User: The target is an HPt domain-containing protein from Caulobacteraceae: MTTADPLAPLRAKFLVRVADDLARLRAADTSMKDRHYIVHRLAGAAGVFGYAGVTDLARDLDDLLLDQGEAPPEAFAELIAALEGLG

The starting binder is a nanobody: QVQLVESGGGLVQPGGSLRLSCVASGFTSGIGVWNWFRQAPGKEREFVAGVFGSPAITYYADSVKGRFTVSRDDAKNTVYLQMNSLKPEDTGVYYCKRFFRETQESLWGQGTQVTVSS

Structure prediction before any mutation:
Amino acid sequence: MTTADPLAPLRAKFLVRVADDLARLRAADTSMKDRHYIVHRLAGAAGVFGYAGVTDLARDLDDLLLDQGEAPPEAFAELIAALEGLG
Amino acid sequence: QVQLVESGGGLVQPGGSLRLSCVASGFTSGIGVWNWFRQAPGKEREFVAGVFGSPAITYYADSVKGRFTVSRDDAKNTVYLQMNSLKPEDTGVYYCKRFFRETQESLWGQGTQVTVSS
Repeated sequence: MTTADPLAPLRAKFLVRVADDLARLRAADTSMKDRHYIVHRLAGAAGVFGYAGVTDLARDLDDLLLDQGEAPPEAFAELIAALEGLG
Repeated sequence: QVQLVESGGGLVQPGGSLRLSCVASGFTSGIGVWNWFRQAPGKEREFVAGVFGSPAITYYADSVKGRFTVSRDDAKNTVYLQMNSLKPEDTGVYYCKRFFRETQESLWGQGTQVTVSS
């Protein structure tokens, strides 16, 4: 029986990138522009792999960043926690 | 056509409480990003509180932390601002704002006046 996930190679690549995303989001010197880039990419990508919690949070945070150009530390902490739950 | 309508403002003594409401009419989808702003006479509009995400993530300006609480009722398309321990410096017109992903624009309400005076 095949249990093949036809997206498995892309999922593996996504999860490897999550480790880098976490390191960048945790770093105090990461710019808001770089944080927004990560959030925007996650908003577009995480849902493909069924990570609805990350997807929904990233989309809402992307909206906040598009509107205001910044977001509170609490918002990034929640995203970090959601990302840590993957895997 | 979506409109935001604030209510609940008024005149209150220092130390008093008010609860503001903001309802979105004509809209039935999405949780959205909601914010409260205020504007005192002669000053720029400033951020007060916001809420987004599921479960709700709330955040506040330093000047209101511990005194104000933002919440929302998704079923009613309504956001609330509970304001306790009000000070004269809280006086101003309070506006709700909601960002809409579909248009990538924010809508603002008309504002509700809050006056804290002895």

How does it sit on the target?

Reply: The structures are predicted, and every binding outcome is computed from them rather than measured. Numbering runs sequentially along each chain.

The nanobody covers a largely helical, acidic surface. Its V33 in CDR1 and F52 and Y59 in CDR2 gather around target L64, while its I57 meets target E78 and its N35 hydrogen-bonds to target Q68. In CDR3, K97 and R101 form salt bridges with target D67 and D63 respectively, and F99 lies against both aspartates.

User: What's the binding verdict on the first step, F99→Y?

Reply: Indifferent: no real change is predicted. The ring still rests against target D63 and D67, though it leaves L66. The added hydroxyl seems tolerated without contributing, so the starting sequence remains the working design.

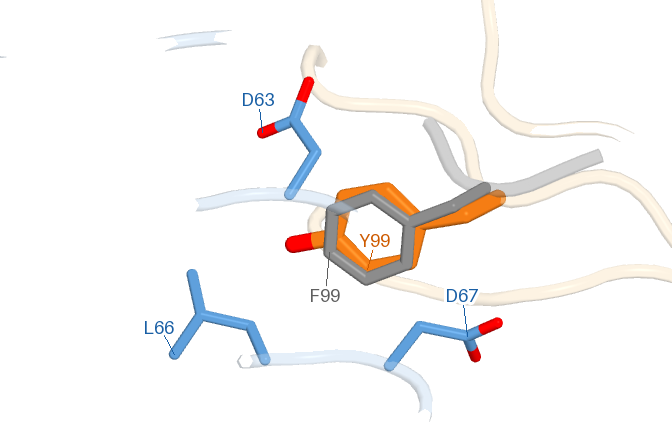
F99→Y beside target D63, L66 and D67, with the old side chain gray, the new one orange and target residues blue. These views use one predicted model apiece and draw its polar contacts as dashes; the text follows the consensus of the predictions, so the two can differ.

User: Do G53→L and R101→P together give the target a stronger partner?

Reply: No, a far weaker one is predicted, with no reliable placement. Binder G53 had a backbone hydrogen bond to target D60, while R101 paired with target D63 and bonded to the backbone of R59. Proline cannot replace those arginine interactions, but either substitution could be responsible.

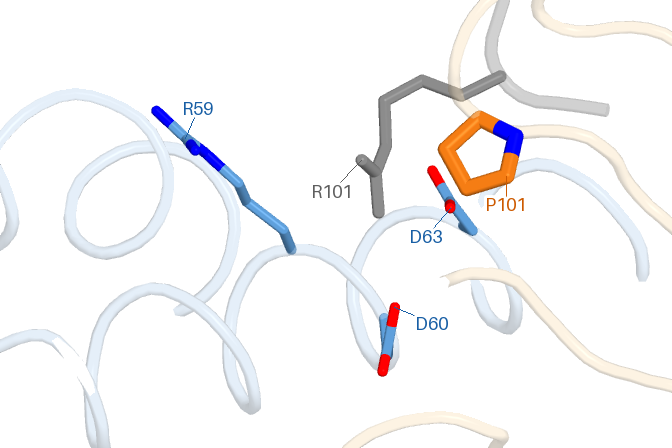
R101→P laid onto the earlier design's pose, near target R59, D60 and D63.

User: Is F99→N an upgrade or a downgrade?

Reply: A large predicted downgrade, leaving the binding position uncertain. Small, polar asparagine probably cannot replace the broad surface that phenylalanine lays across target D63, L66 and D67.

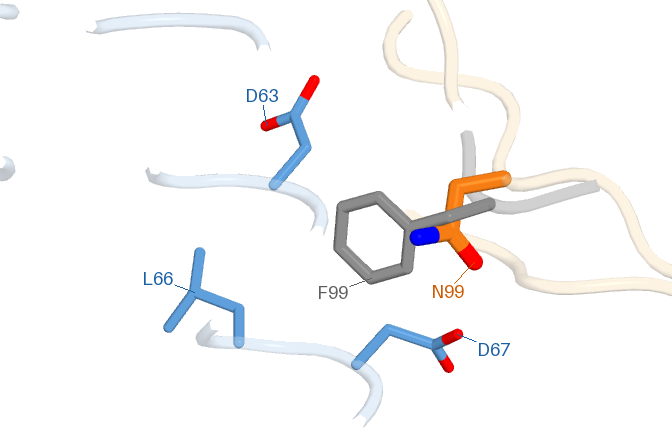
F99→N laid onto the earlier design's pose, near target D63, L66 and D67.

User: How would you characterise the impact of R101→E on the bound state?

Reply: The modelled bound state is greatly destabilised, and no trustworthy arrangement emerges. Glutamate puts a negative charge where arginine paired with target D63, plausibly turning attraction into repulsion.

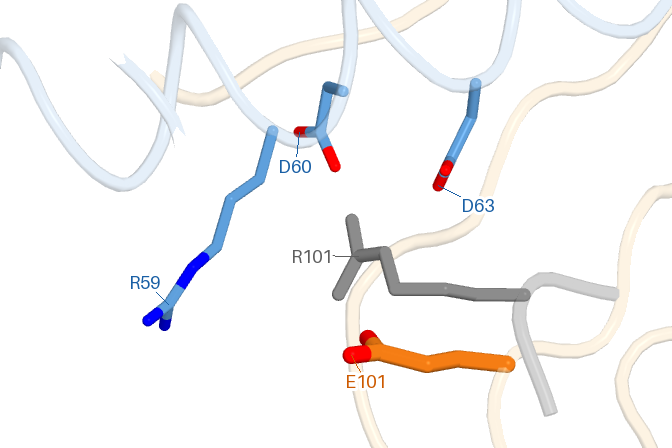
R101→E laid onto the earlier design's pose, near target R59, D60 and D63.

User: What's the verdict on F52→W with G53→H?

Reply: Unfavorable: weaker predicted binding, without a dependable pose. Binder F52 fits among target D60, L61, L64 and A75, with the neighbouring glycine bonded to that same D60. Enlarging both may crowd the site, though their effects cannot be separated.

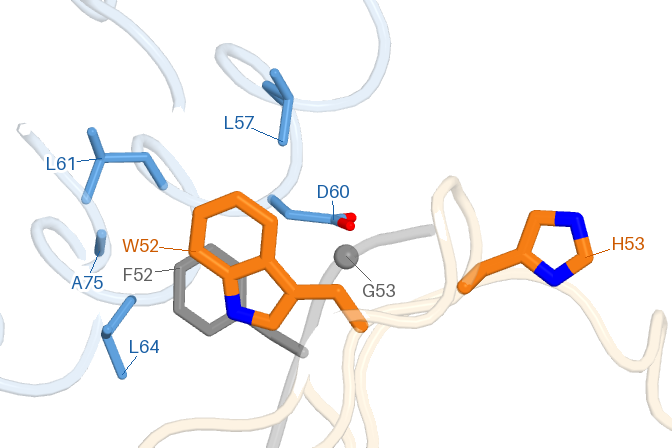
F52→W and G53→H with target L57, D60, L61, L64 and A75.

User: Does K97→D make a stronger partner than the working design?

Reply: No, it is expected to be much weaker, and its placement is unresolved. Aspartate cannot reproduce lysine's salt bridge to target D67, and probably repels that residue instead.

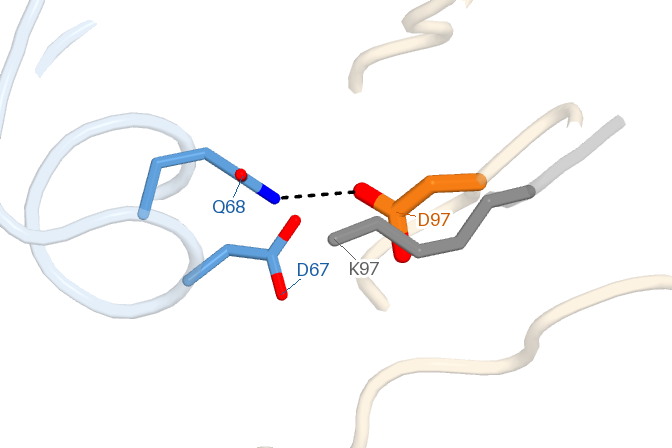
K97→D with target D67 and Q68.

User: For binding, is F99→H an upgrade or a downgrade?

Reply: A predicted downgrade, with no clear docking position. Histidine keeps a ring, but a smaller, more polar one. Alongside the tyrosine and asparagine results, this suggests that the surface at target D63 and D67 prefers a six-membered aromatic ring.

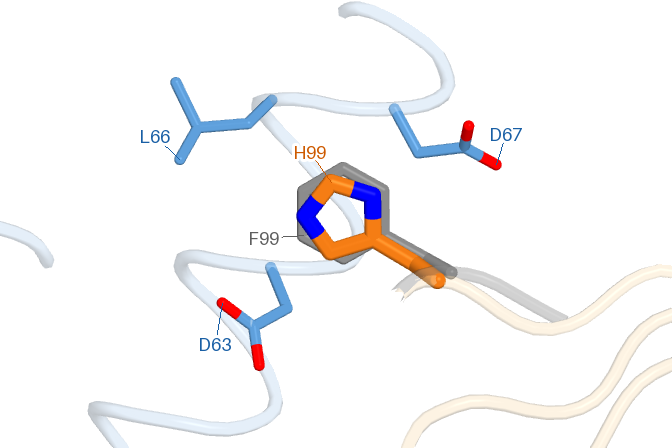
F99→H with target D63, L66 and D67.

User: How does Y59→R affect the bound state?

Reply: It is predicted to be destabilised, and the new contacts are uncertain. Binder Y59 leans on target L64 and P72, both nonpolar. A flexible, charged arginine is probably a poorer match for them than a flat ring.

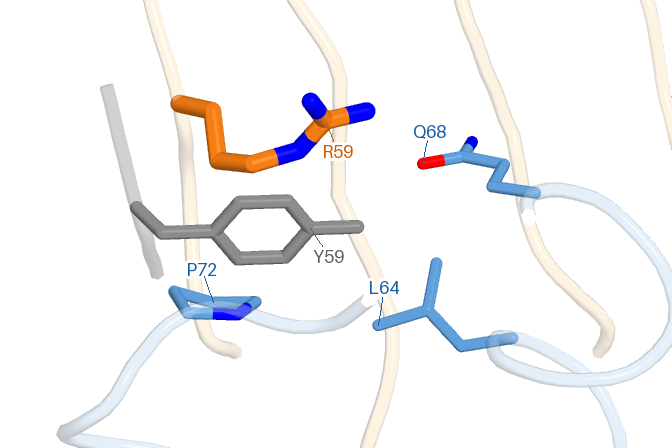
Y59→R with target L64, Q68 and P72.

User: What's the verdict on F52→R plus F99→Y?

Reply: Unfavorable: far weaker computed binding, with no settled pose. F99→Y alone is neutral, which points to F52→R or the combination. Burying a charge beside target L61, L64 and A75 is likely costly, even with acidic D60 nearby.

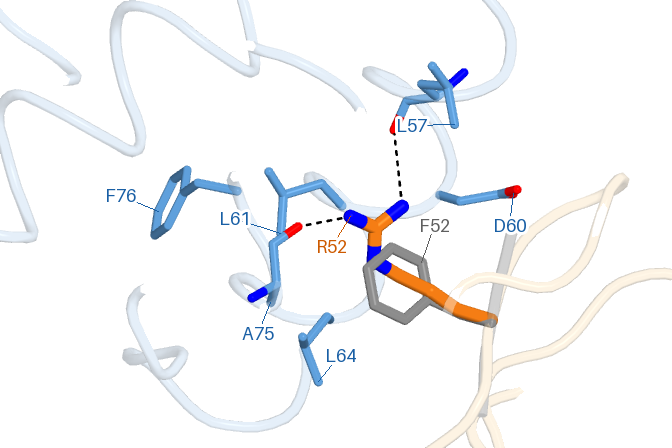
F52→R with target L57, D60, L61, L64, A75 and F76.

User: Does V33→K give the target a stronger partner?

Reply: No, an equivalent one in the predictions. Lysine trades valine's contact with target L64 for salt bridges to D60 and D63. Meanwhile, binder G53 loses its bond to target D60, and binder F99 leaves target L66. Gains and losses may cancel, and the working design is still the original.

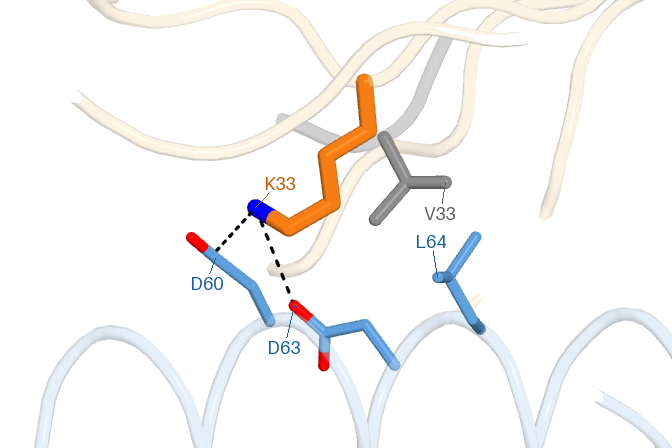
V33→K with target D60, D63 and L64.

User: Is P55→Y an upgrade or a downgrade?

Reply: A predicted upgrade. This CDR2 proline has no consistent target contact, whereas tyrosine reaches target L57, plausibly extending the hydrophobic interface. The backbone hydrogen bond to target D60 shifts from binder G53 to S54, and binder N35 gains a hydrogen bond to target D67. P55→Y joins the working design.

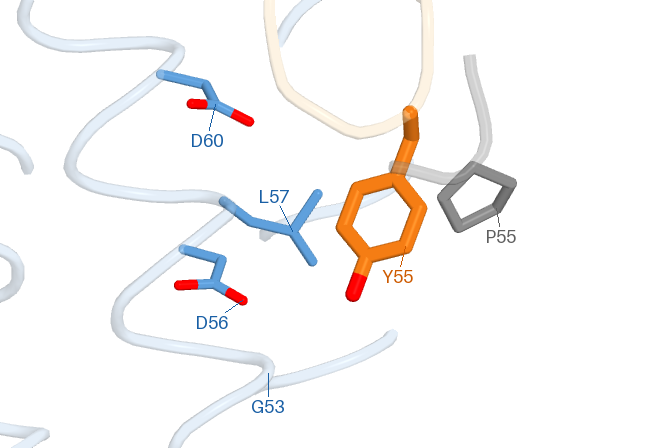
P55→Y with target G53, D56, L57 and D60.

User: What does K97→R do to the bound state?

Reply: The modelled complex is destabilised, although the salt bridge to target D67 survives. Binder N35 loses its bond to that aspartate, and binder F99 and R101 stop resting against target D63 and R59 respectively. The bulkier arginine may disturb its neighbours more than a new bridge from R101 to target D62 can repay. Lysine stays.

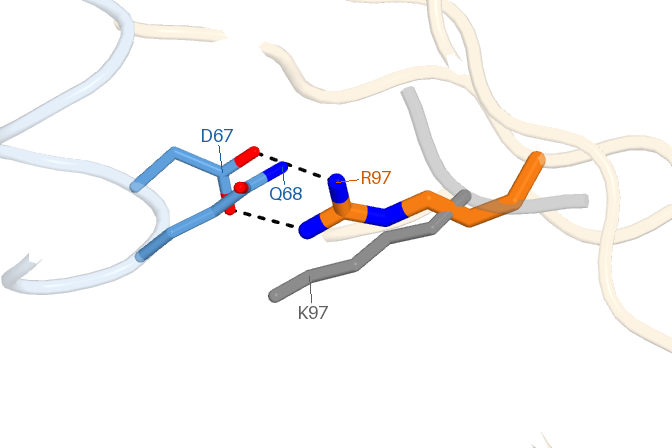
K97→R with target D67 and Q68.

User: What's the binding verdict on G32→R?

Reply: Unfavorable: much weaker binding is predicted. This CDR1 glycine only grazes target D63, and arginine merely brushes D60. Binder R101 also swaps a salt bridge with target D60 for one with D62. These small shifts do not explain so large a loss.

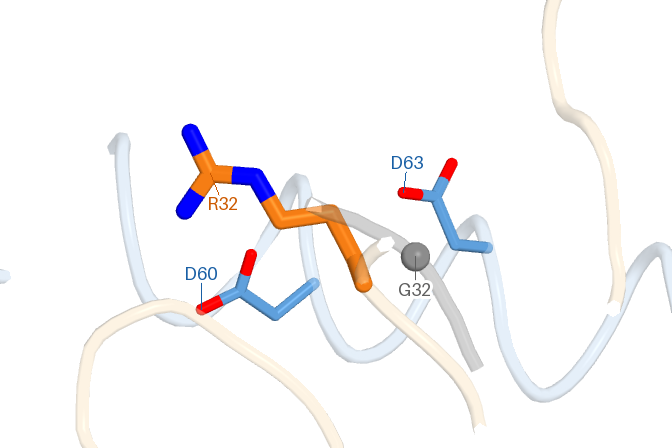
G32→R with target D60 and D63.

User: Do F52→M and S54→I make a stronger partner?

Reply: Yes, a stronger one is predicted. Methionine keeps the contacts with target D60, L61, L64 and A75. Isoleucine gives up serine's backbone bond to target D60 and only skims D56 and D60. Elsewhere, binder F37, F47 and I57 gain contacts with target Q68, P72 and L57 respectively, while binder N35 loses its bond to target D67.

A more flexible side chain at 52 may let the nanobody settle closer, but neither substitution is tested alone. Both enter the working design.

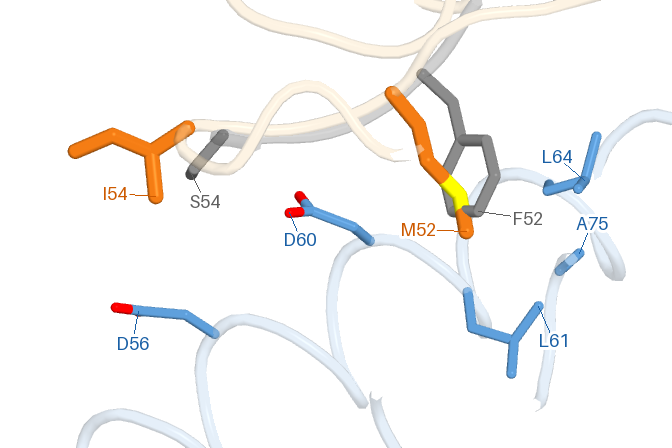
F52→M and S54→I with target D56, D60, L61, L64 and A75.

User: Is Y59→F with S106→T an upgrade or a downgrade?

Reply: A large computed downgrade. Phenylalanine keeps tyrosine's contacts, by now target L64, P72, E74 and A75, and threonine in CDR3 keeps serine's hydrogen bond to target D67. Binder F47 leaves target P72, and binder K97 loses close packing against target D67 while bonding to Q68. These changes neither account for the size of the drop nor single out one substitution.

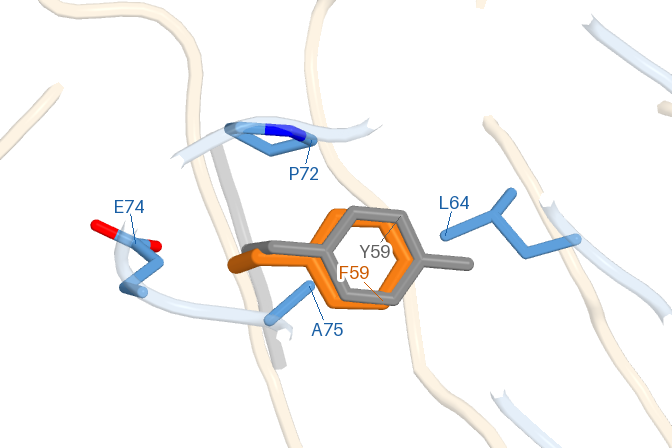
Y59→F with target L64, P72, E74 and A75.

User: How would you characterise the impact of Y59→P?

Reply: The predicted bound state is severely destabilised, with no credible pose. Proline removes the ring covering target L64, P72, E74 and A75, and may also distort the binder's backbone.

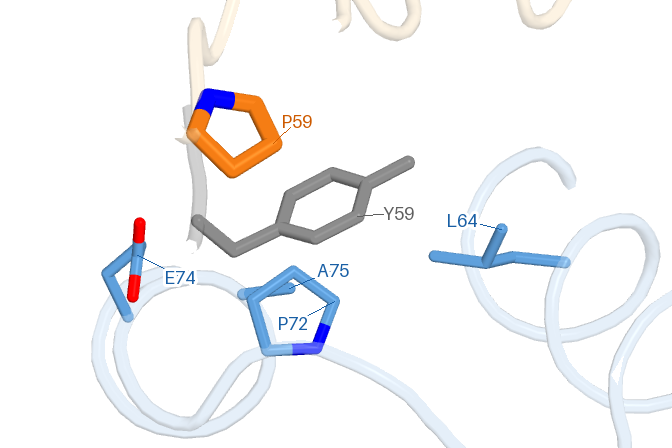
Y59→P with target L64, P72, E74 and A75.

User: What's the verdict on V33→T with F99→Y?

Reply: Indifferent: no real change in expected binding. Threonine loses valine's contact with target L64, while tyrosine keeps the ring against target D63 and D67. Binder K97 shifts its packing from target D67 to Q68, where it also hydrogen-bonds, and binder I54 gains a backbone bond to target D60. These may compensate, but neither substitution is kept.

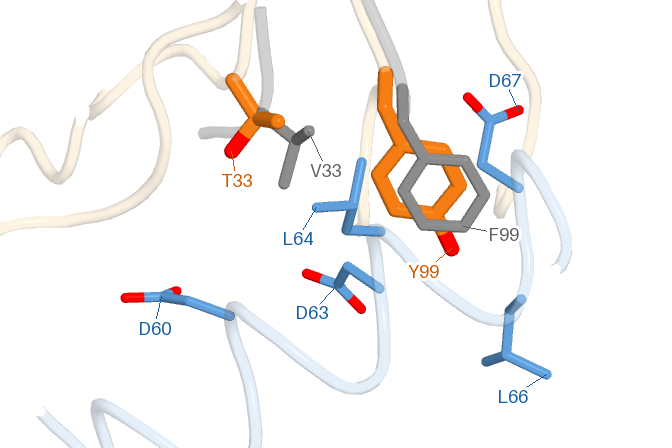
V33→T and F99→Y with target D60, D63, L64, L66 and D67.

User: Does the step combining Y59→N and F99→Y give a stronger partner?

Reply: No, a far weaker one is predicted, and it cannot be placed reliably. Since F99→Y is tolerated alone, the likelier cause is that asparagine is too small and polar to cover target L64 and P72.

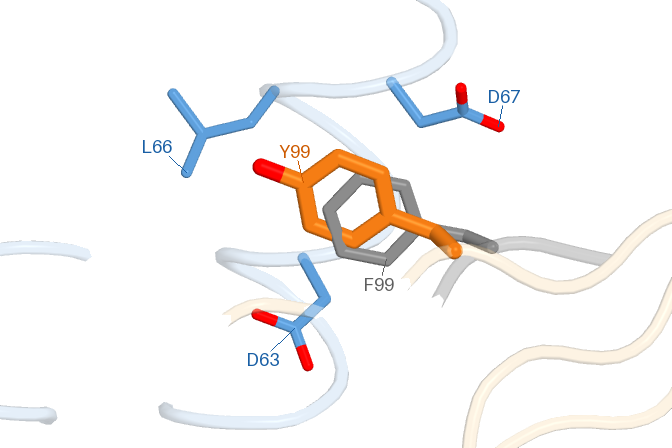
F99→Y with target D63, L66 and D67.

User: Which design comes out best overall?

Reply: The one carrying F52→M, S54→I and P55→Y: QVQLVESGGGLVQPGGSLRLSCVASGFTSGIGVWNWFRQAPGKEREFVAGVMGIYAITYYADSVKGRFTVSRDDAKNTVYLQMNSLKPEDTGVYYCKRFFRETQESLWGQGTQVTVSS

Its predicted binding is far better than the starting design's, with moderate confidence in the modelled interface.

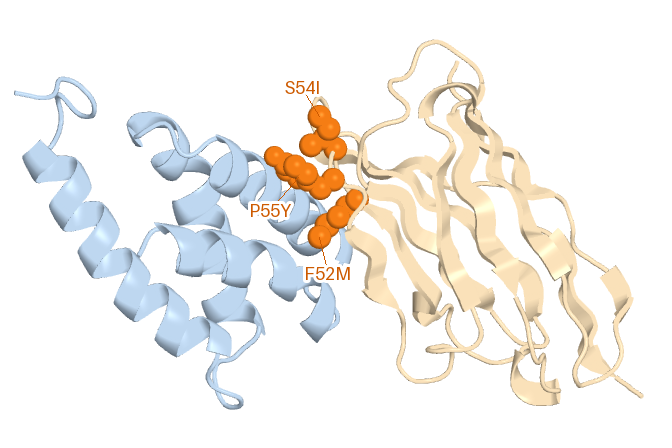
The final complex, with the target pale blue, the binder pale orange and the side chains from F52→M, S54→I and P55→Y as orange spheres.

User: What does this target want from a binder?

Reply: The predictions favor nonpolar cover for its leucines and positive charges for its aspartates. Binder M52, in a design that also carries I54, sits by target L61 and L64, and binder Y55 and I57 cover target L57. Tyrosine is preferred at binder position 59, spanning target L64 and P72. The framework adds F37 against target Q68, F47 against target P72, and a Y60 backbone bond and K65 salt bridge to target E74.

In CDR3, they favor lysine at 97 and a hydrogen-bonding serine at 106 for target D67, arginine at 101 for target D60 and D63, and phenylalanine or tyrosine at 99. Binder position 33 is more forgiving.

They disfavor acids at binder positions 97 and 101, smaller polar residues at 99, and replacing Y59. Positive charge also needs the proper place: despite the acidic surface, variants with arginine at binder position 32, 52, 59 or 97 are all predicted to bind more weakly.